# A minibinder against a molybdopterin synthase sulfur carrier subunit

The starting design is a 76-residue minibinder that lays its first helix and first strand against the molybdopterin synthase sulfur carrier subunit from Actinomycetes. All structures and binding effects described here are predicted by computation, not measured at the bench.

Target sequence: MTQTPAAAPETTAPQTAPAPTTAPLISVHLFAAAAAELGTAQTQVTGATVQGALENLLEGASDRARQVVERSSLLLNAVSCTDRERELADGDRLDVLPPFAGG

Starting binder: SSRYRRWEIGFTKKDSPESIKEYIRAAARFAAQEGIEEIVLIALDGLSKEIEDEIRSFAKEELKKYGIRAVFEHPR

Folding the sequences together gives this model.
Amino acid sequence: MTQTPAAAPETTAPQTAPAPTTAPLISVHLFAAAAAELGTAQTQVTGATVQGALENLLEGASDRARQVVERSSLLLNAVSCTDRERELADGDRLDVLPPFAGG
Amino acid sequence: SSRYRRWEIGFTKKDSPESIKEYIRAAARFAAQEGIEEIVLIALDGLSKEIEDEIRSFAKEELKKYGIRAVFEHPR
């Protein structure tokens, strides 16, 4: 840090992406078909954005589970959230509210 | 659209009364923020009359806080 502040950004650019080590830990609450397909009503995942957290939630999940969650309405800390690029903070709560698929 | 009309949500006997109530509570918050005026609760299969009555009473009280109408239906 002594006399090369301008050089330091360029020198350190190829560092490992920090996302895996600094991603917020999110509680996810799953309802109805989402809970059934994922086998739990509540879990924790990491994610820097809503979409990132959902992808981590769905890691290894069936195509059916993915479709259910991707069609779901979301609450982020009790506030409706349609922007899945929304940034998350540690301790955030995400509620996954799937639509009824019957007709 | 979902803003004006209604949102349909369904339950089965695999859903505990507590989880159904939490779902209704979450749905009410979402619906209120999206301007949805009616939530249709569909008891798909296997709920006892006692549980249905409990859920119906809870839903009416919860949705009333937001001026949202609760409608109970069964699938055809």

Along helix 1, binder Y23 rests on target F31, A32 and L97 and hydrogen bonds to the backbone of target P98. Binder A26 fits against target F31 and L97, R29 touches target A78, and F30 covers target S73, L75, S80 and L97. Binder Q33 lies against target V79 and S80 and hydrogen bonds to the target backbone at A78 and S80, while binder E34 also bonds to S80.

On strand 1, binder W7 leans on target L97, and E8 makes a backbone-to-backbone hydrogen bond with target F100, which nestles against binder E8, I42 and L44. Each mutant is compared with the reference, the best design up to that point, and all mutations are in the binder.

## The binder's ends and the face over target F31

P75L, in the binder's C-terminal loop, makes predicted binding far weaker. The proline has no lasting contact with the target, yet the mutant cannot be placed with confidence. Proline's rigidity may help the fold, but the contacts offer no explanation.

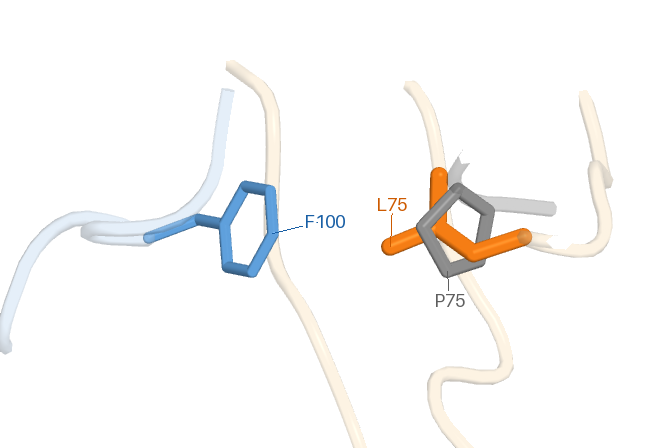
P75L is overlaid on the earlier pose near target F100, with the old side chain gray, the new one orange and the target residue blue. Throughout, dashed lines are the polar contacts of just the one model drawn; the discussion ignores those that don't recur across predictions.

W7L with Y23F ranks far lower. Leucine offers target L97 much less surface than tryptophan, and phenylalanine lacks the hydroxyl that tyrosine can donate to the target P98 backbone. No reliable pose emerges, and either mutation could be responsible.

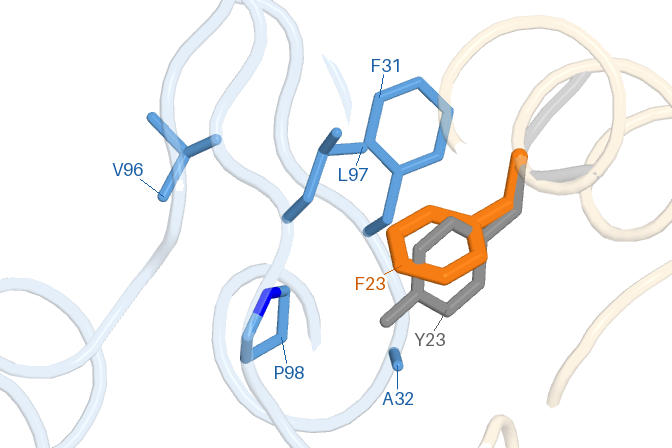
Y23F is overlaid on the earlier pose among target F31, A32, V96, L97 and P98.

E22D, on helix 1, decreases predicted affinity. The glutamate only grazes target F31 and R93, and aspartate keeps its charge, but the pose becomes uncertain. Aspartate's shorter reach or poorer fit to a helix might be the cause.

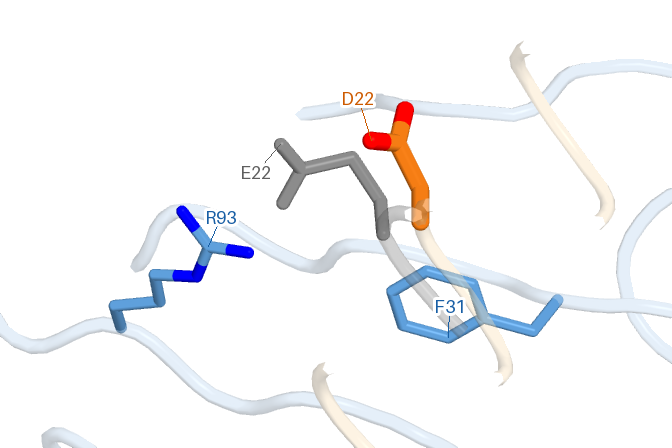
E22D is shown beside target F31 and R93.

R3P, in the N-terminal loop, ranks higher and becomes the reference. Neither arginine nor proline keeps in touch with the target, so any benefit is presumably indirect, perhaps a stiffer lead into strand 1.

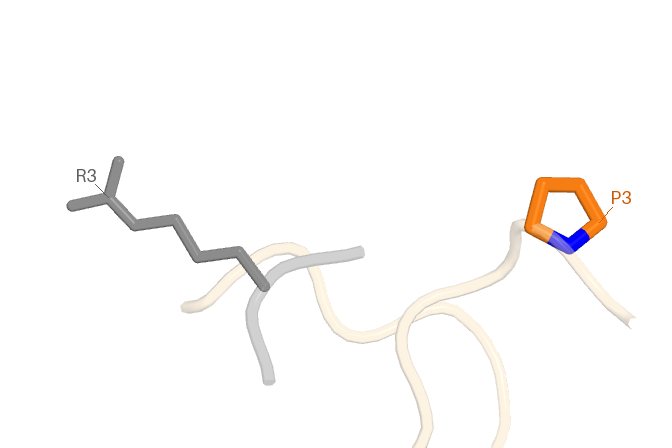
R3P is shown with the old binder overlaid on the new pose and no target residue near enough to draw.

P75L, now on the R3P background, again makes predicted binding much weaker. The proline is still clear of the target and the leucine mutant still lacks a dependable pose, so P75 stays.

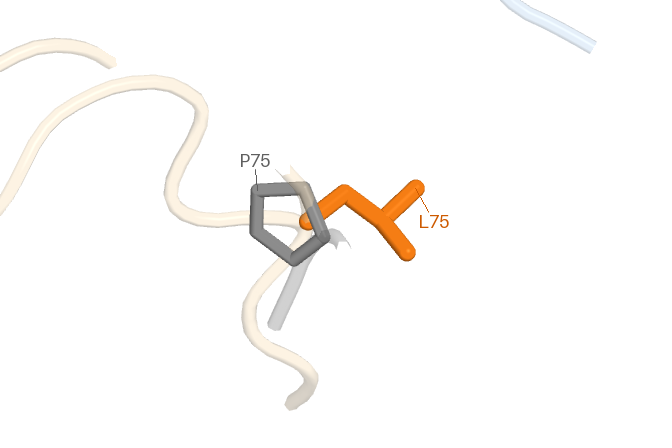
P75L is overlaid on the earlier pose, with no target residue in range.

## The outer surface and the contact with target P98

E37D in a loop, together with E61K on helix 2, increases predicted affinity, and both are carried forward. Neither site holds a contact with the target before or after. Elsewhere, binder Y23 settles onto target P98 and binder R29 leaves target A78. This suggests a small shift in how helix 1 sits, which cannot be assigned to either mutation alone.

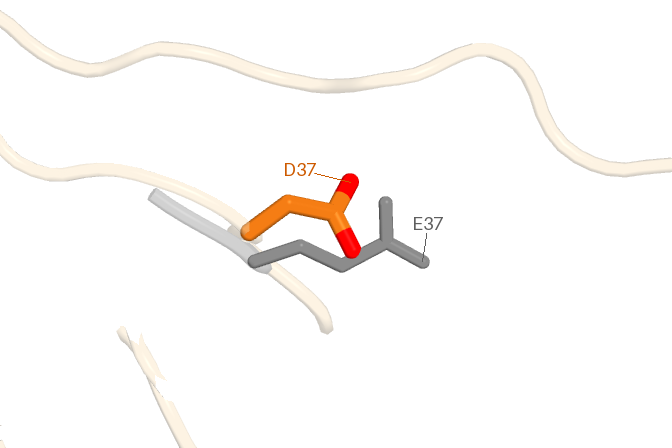
E37D is shown with no target residue close enough to draw.

Y23F on its own ranks far lower. The tyrosine lies against target F31, A32, L97 and P98 and bonds to the P98 backbone, whereas the phenylalanine mutant has no trustworthy pose. Only the hydroxyl is removed, so it appears to matter in this background.

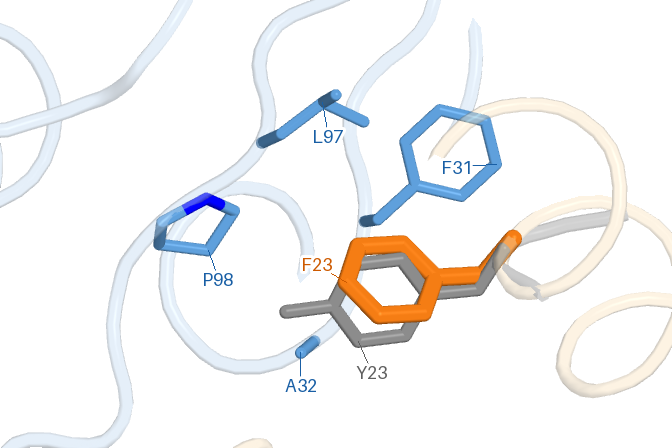
Y23F is overlaid on the earlier pose against target F31, A32, L97 and P98.

## Strand 1 and the patch around target L75

With G10I, on strand 1, predicted binding is far weaker. The glycine just brushes target A32 and F100, and isoleucine finds no stable contact of its own. Target F100 loses its backbone bond to binder E8 and its packing with binder I42, and binder Y23 comes off target P98. A branched side chain probably intrudes on the space that F100 needs.

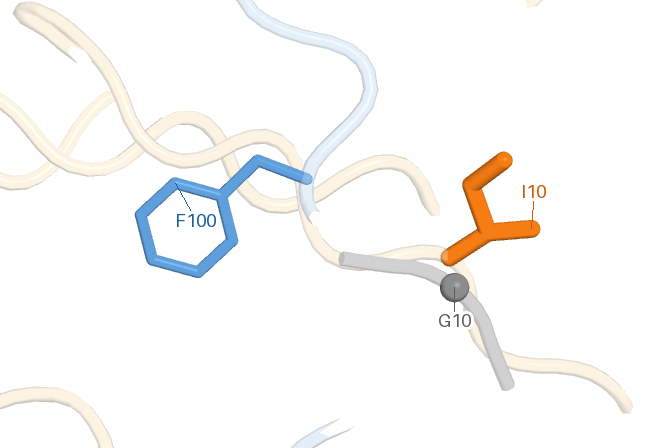
G10I is shown next to target F100.

Combining G10T with F30Y sharply decreases predicted affinity. Threonine makes no lasting target contact. The new tyrosine hydrogen bonds to target S73 and stays on S73, L75 and L97, though not S80, while binder W7 gains target F100 and binder E8 gains target A101. Against that, binder E8 and Y23 lose their bonds to the target backbone, and binder A26 leaves target L97. Both mutants at position 10 lose the E8 bond, which hints at crowding, but F30Y may contribute.

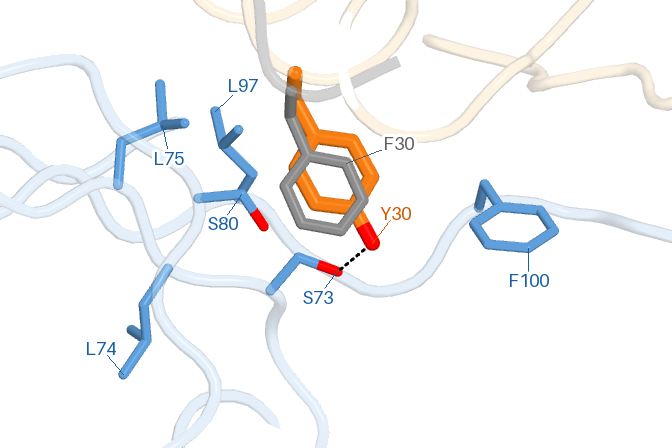
F30Y is shown with target S73, L74, L75, S80, L97 and F100.

F30L plus Q33Y, both on helix 1, ranks far below the reference. Leucine gives up the flat ring that covers target L75 and its neighbours, and tyrosine replaces an amide well suited to the target backbone at A78 and S80. The complex is too uncertain to show which loss matters more.

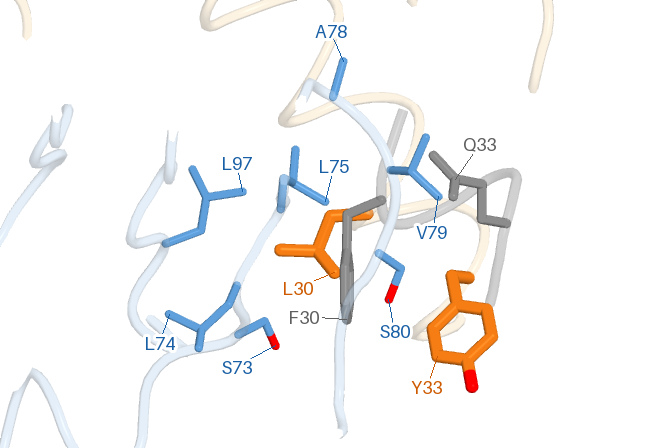
F30L and Q33Y are shown facing target S73, L74, L75, A78, V79, S80 and L97.

Y23M paired with F30Y gives much weaker predicted binding. Methionine puts a flexible chain where a ring meets target F31 and P98, and it cannot donate a side-chain hydrogen bond. Tyrosine at 30 adds a hydroxyl that the patch around target L75 must accommodate. No convincing pose results, and the effects cannot be separated.

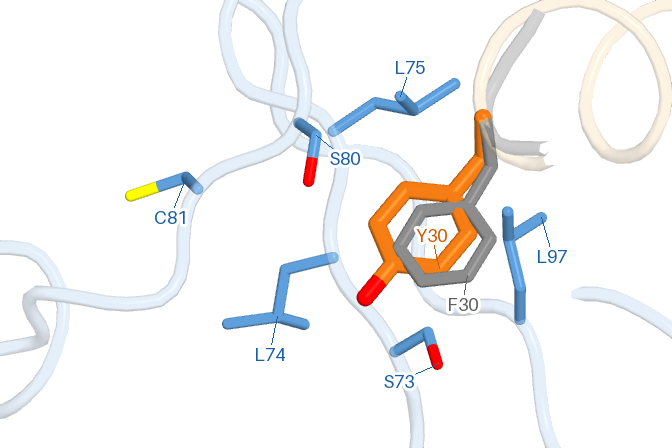
F30Y is overlaid on the earlier pose by target S73, L74, L75, S80, C81 and L97.

## Around target F100, L97 and F31

L44E, in the loop after strand 2, strengthens predicted binding and joins the reference. Leucine lies against target F100, whereas glutamate has no steady partner in this mutant. The contacts do not account for the gain, though a charged residue may suit a partly exposed loop.

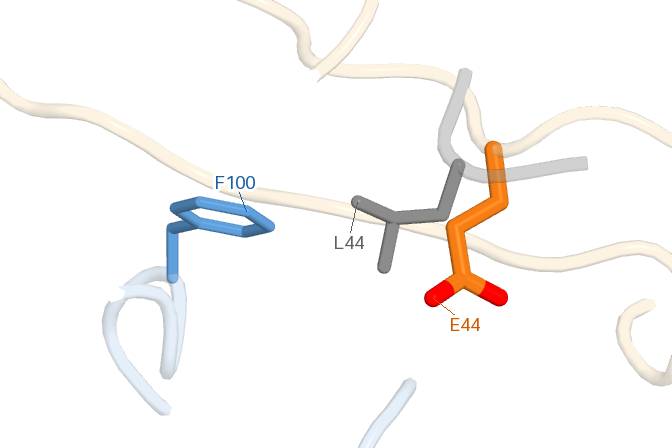
L44E is shown beside target F100.

A27I, on helix 1, ranks far lower. Alanine only skims target L97, which might suggest room to fill, but isoleucine leaves the binder without a well-defined pose. The gap is probably too tight for it.

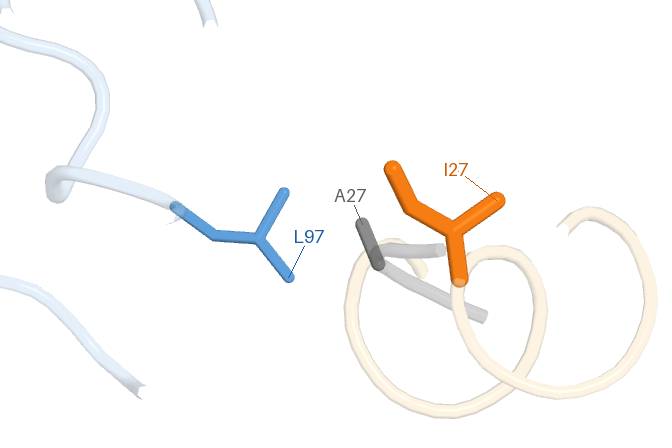
A27I is shown opposite target L97.

For E22F, predicted affinity decreases steeply. Glutamate makes only a glancing contact with target F31, and the aromatic replacement yields no credible pose. Since aspartate also ranks lower, glutamate's combination of length and charge may be what counts.

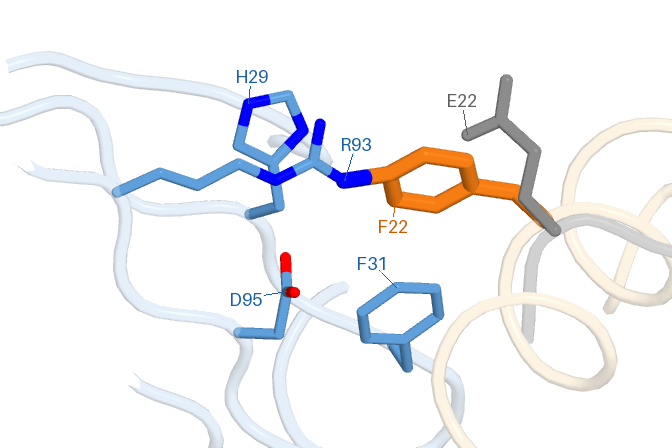
E22F is shown near target H29, F31, R93 and D95.

A27L makes predicted binding far weaker. The light contact with target L97 again gives way to an uncertain pose. Leucine is comfortable in helices, so bulk is a likelier problem here than isoleucine's branching near the backbone.

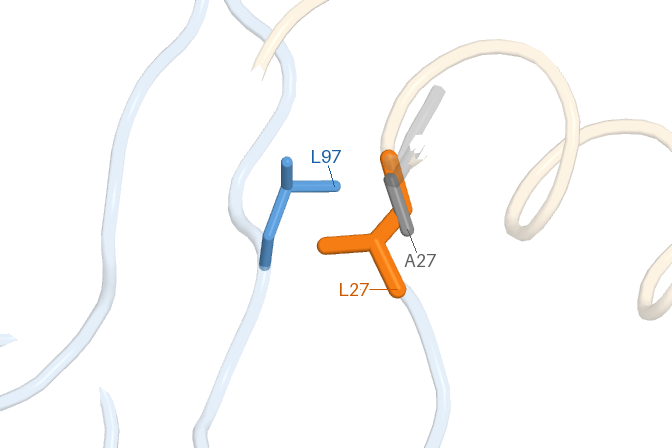
A27L is overlaid on the earlier pose next to target L97.

## Helix 1 and strand 1, from target S80 to F100

E8D with E34Y ranks much lower. Binder E8 bonds to target F100 through its backbone, which aspartate could also do, although it favors strands less. Tyrosine replaces the carboxylate that touches and bonds to target S80 with a bulky ring. The mutant has no reliable placement, and neither mutation is tested alone.

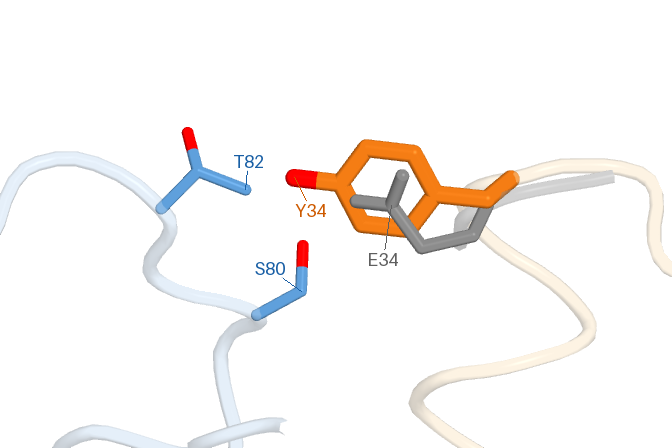
E34Y is overlaid on the earlier pose near target S80 and T82.

Y23H brings a large decrease in predicted affinity. Histidine is smaller and more polar than tyrosine, and probably a poor match for the nonpolar surface of target F31, A32, L97 and P98. The binder's position becomes doubtful.

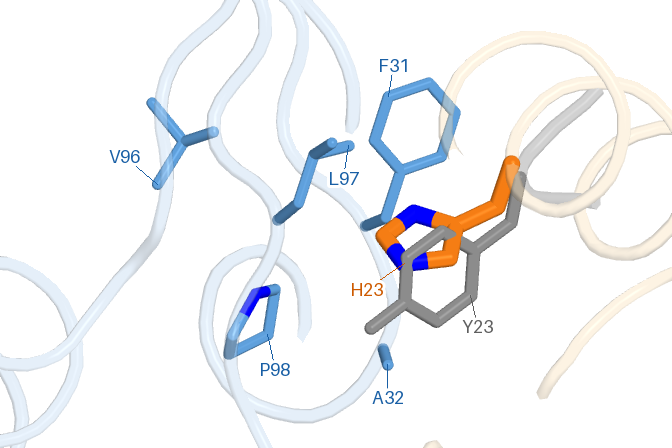
Y23H is overlaid on the earlier pose among target F31, A32, V96, L97 and P98.

With S19F, early in helix 1, predicted binding is much weaker. Serine scarcely reaches target F31, while phenylalanine lands on target A41, and binder Y23 loses its packing against target P98. The new contact may tilt the helix out of its seat.

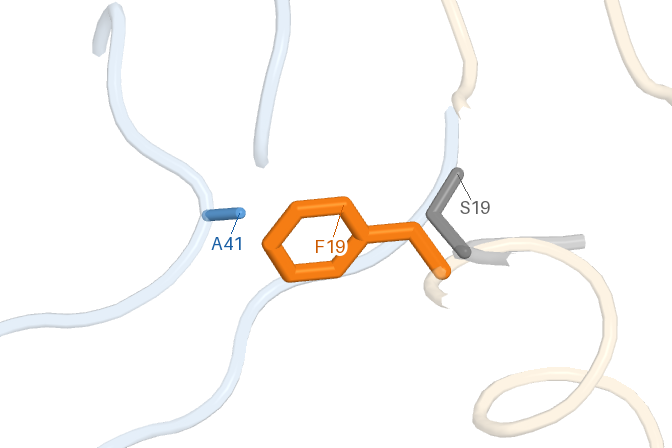
S19F is shown with target A41.

W7F with Y23F ranks higher and becomes the reference. Binder position 7 trades target L97 for P99, and binder F23 keeps the packing on target F31, A32, L97 and P98 without the hydrogen bond. Y23F ranks far lower alone or with W7L, so a smaller ring at 7 may be what lets F23 settle. Those earlier backgrounds also lack L44E, however, and W7F is never tested alone.

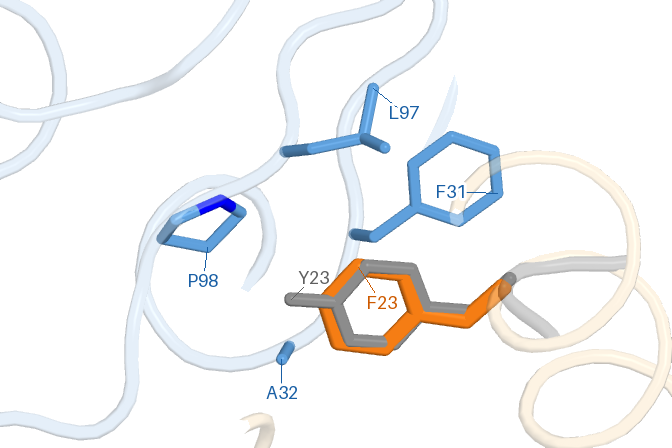
Y23F is shown against target F31, A32, L97 and P98.

## The whole interface

The best design carries R3P, W7F, Y23F, E37D, L44E and E61K. It ranks far higher than the start, and its interface is predicted with confidence. In this complex, binder E44 does rest against target F100.

Final binder: SSPYRRFEIGFTKKDSPESIKEFIRAAARFAAQEGIDEIVLIAEDGLSKEIEDEIRSFAKKELKKYGIRAVFEHPR

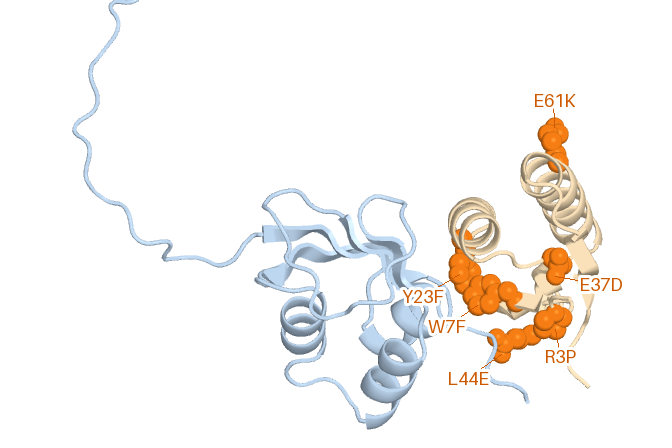
The final complex is shown with the target pale blue, the binder pale orange and the side chains that differ from the start as orange spheres.

The predictions favor a helix that presents aromatic rings on either side of target L97, with small residues between them. Binder F23 covers target F31, A32 and P98, binder F30 covers the patch around target L75, and alanines at 26 and 27 let the helix come close. Phenylalanine at 23 is favored only alongside phenylalanine at 7, and with tryptophan there, tyrosine is preferred.

Around this core, the favored designs keep polar Q33 and E34 for the target loop at A78 to S80. They hold target F100 with the backbone of binder E8 and the side chains of I42 and E44, with glycine at 10 apparently leaving room. The predictions disfavor added bulk at binder positions 10, 19 and 27, histidine at 23, aspartate or phenylalanine at 22, and leucine at 75. They reward some changes away from the interface, but not new contacts that come at the expense of those around target P98 and F100.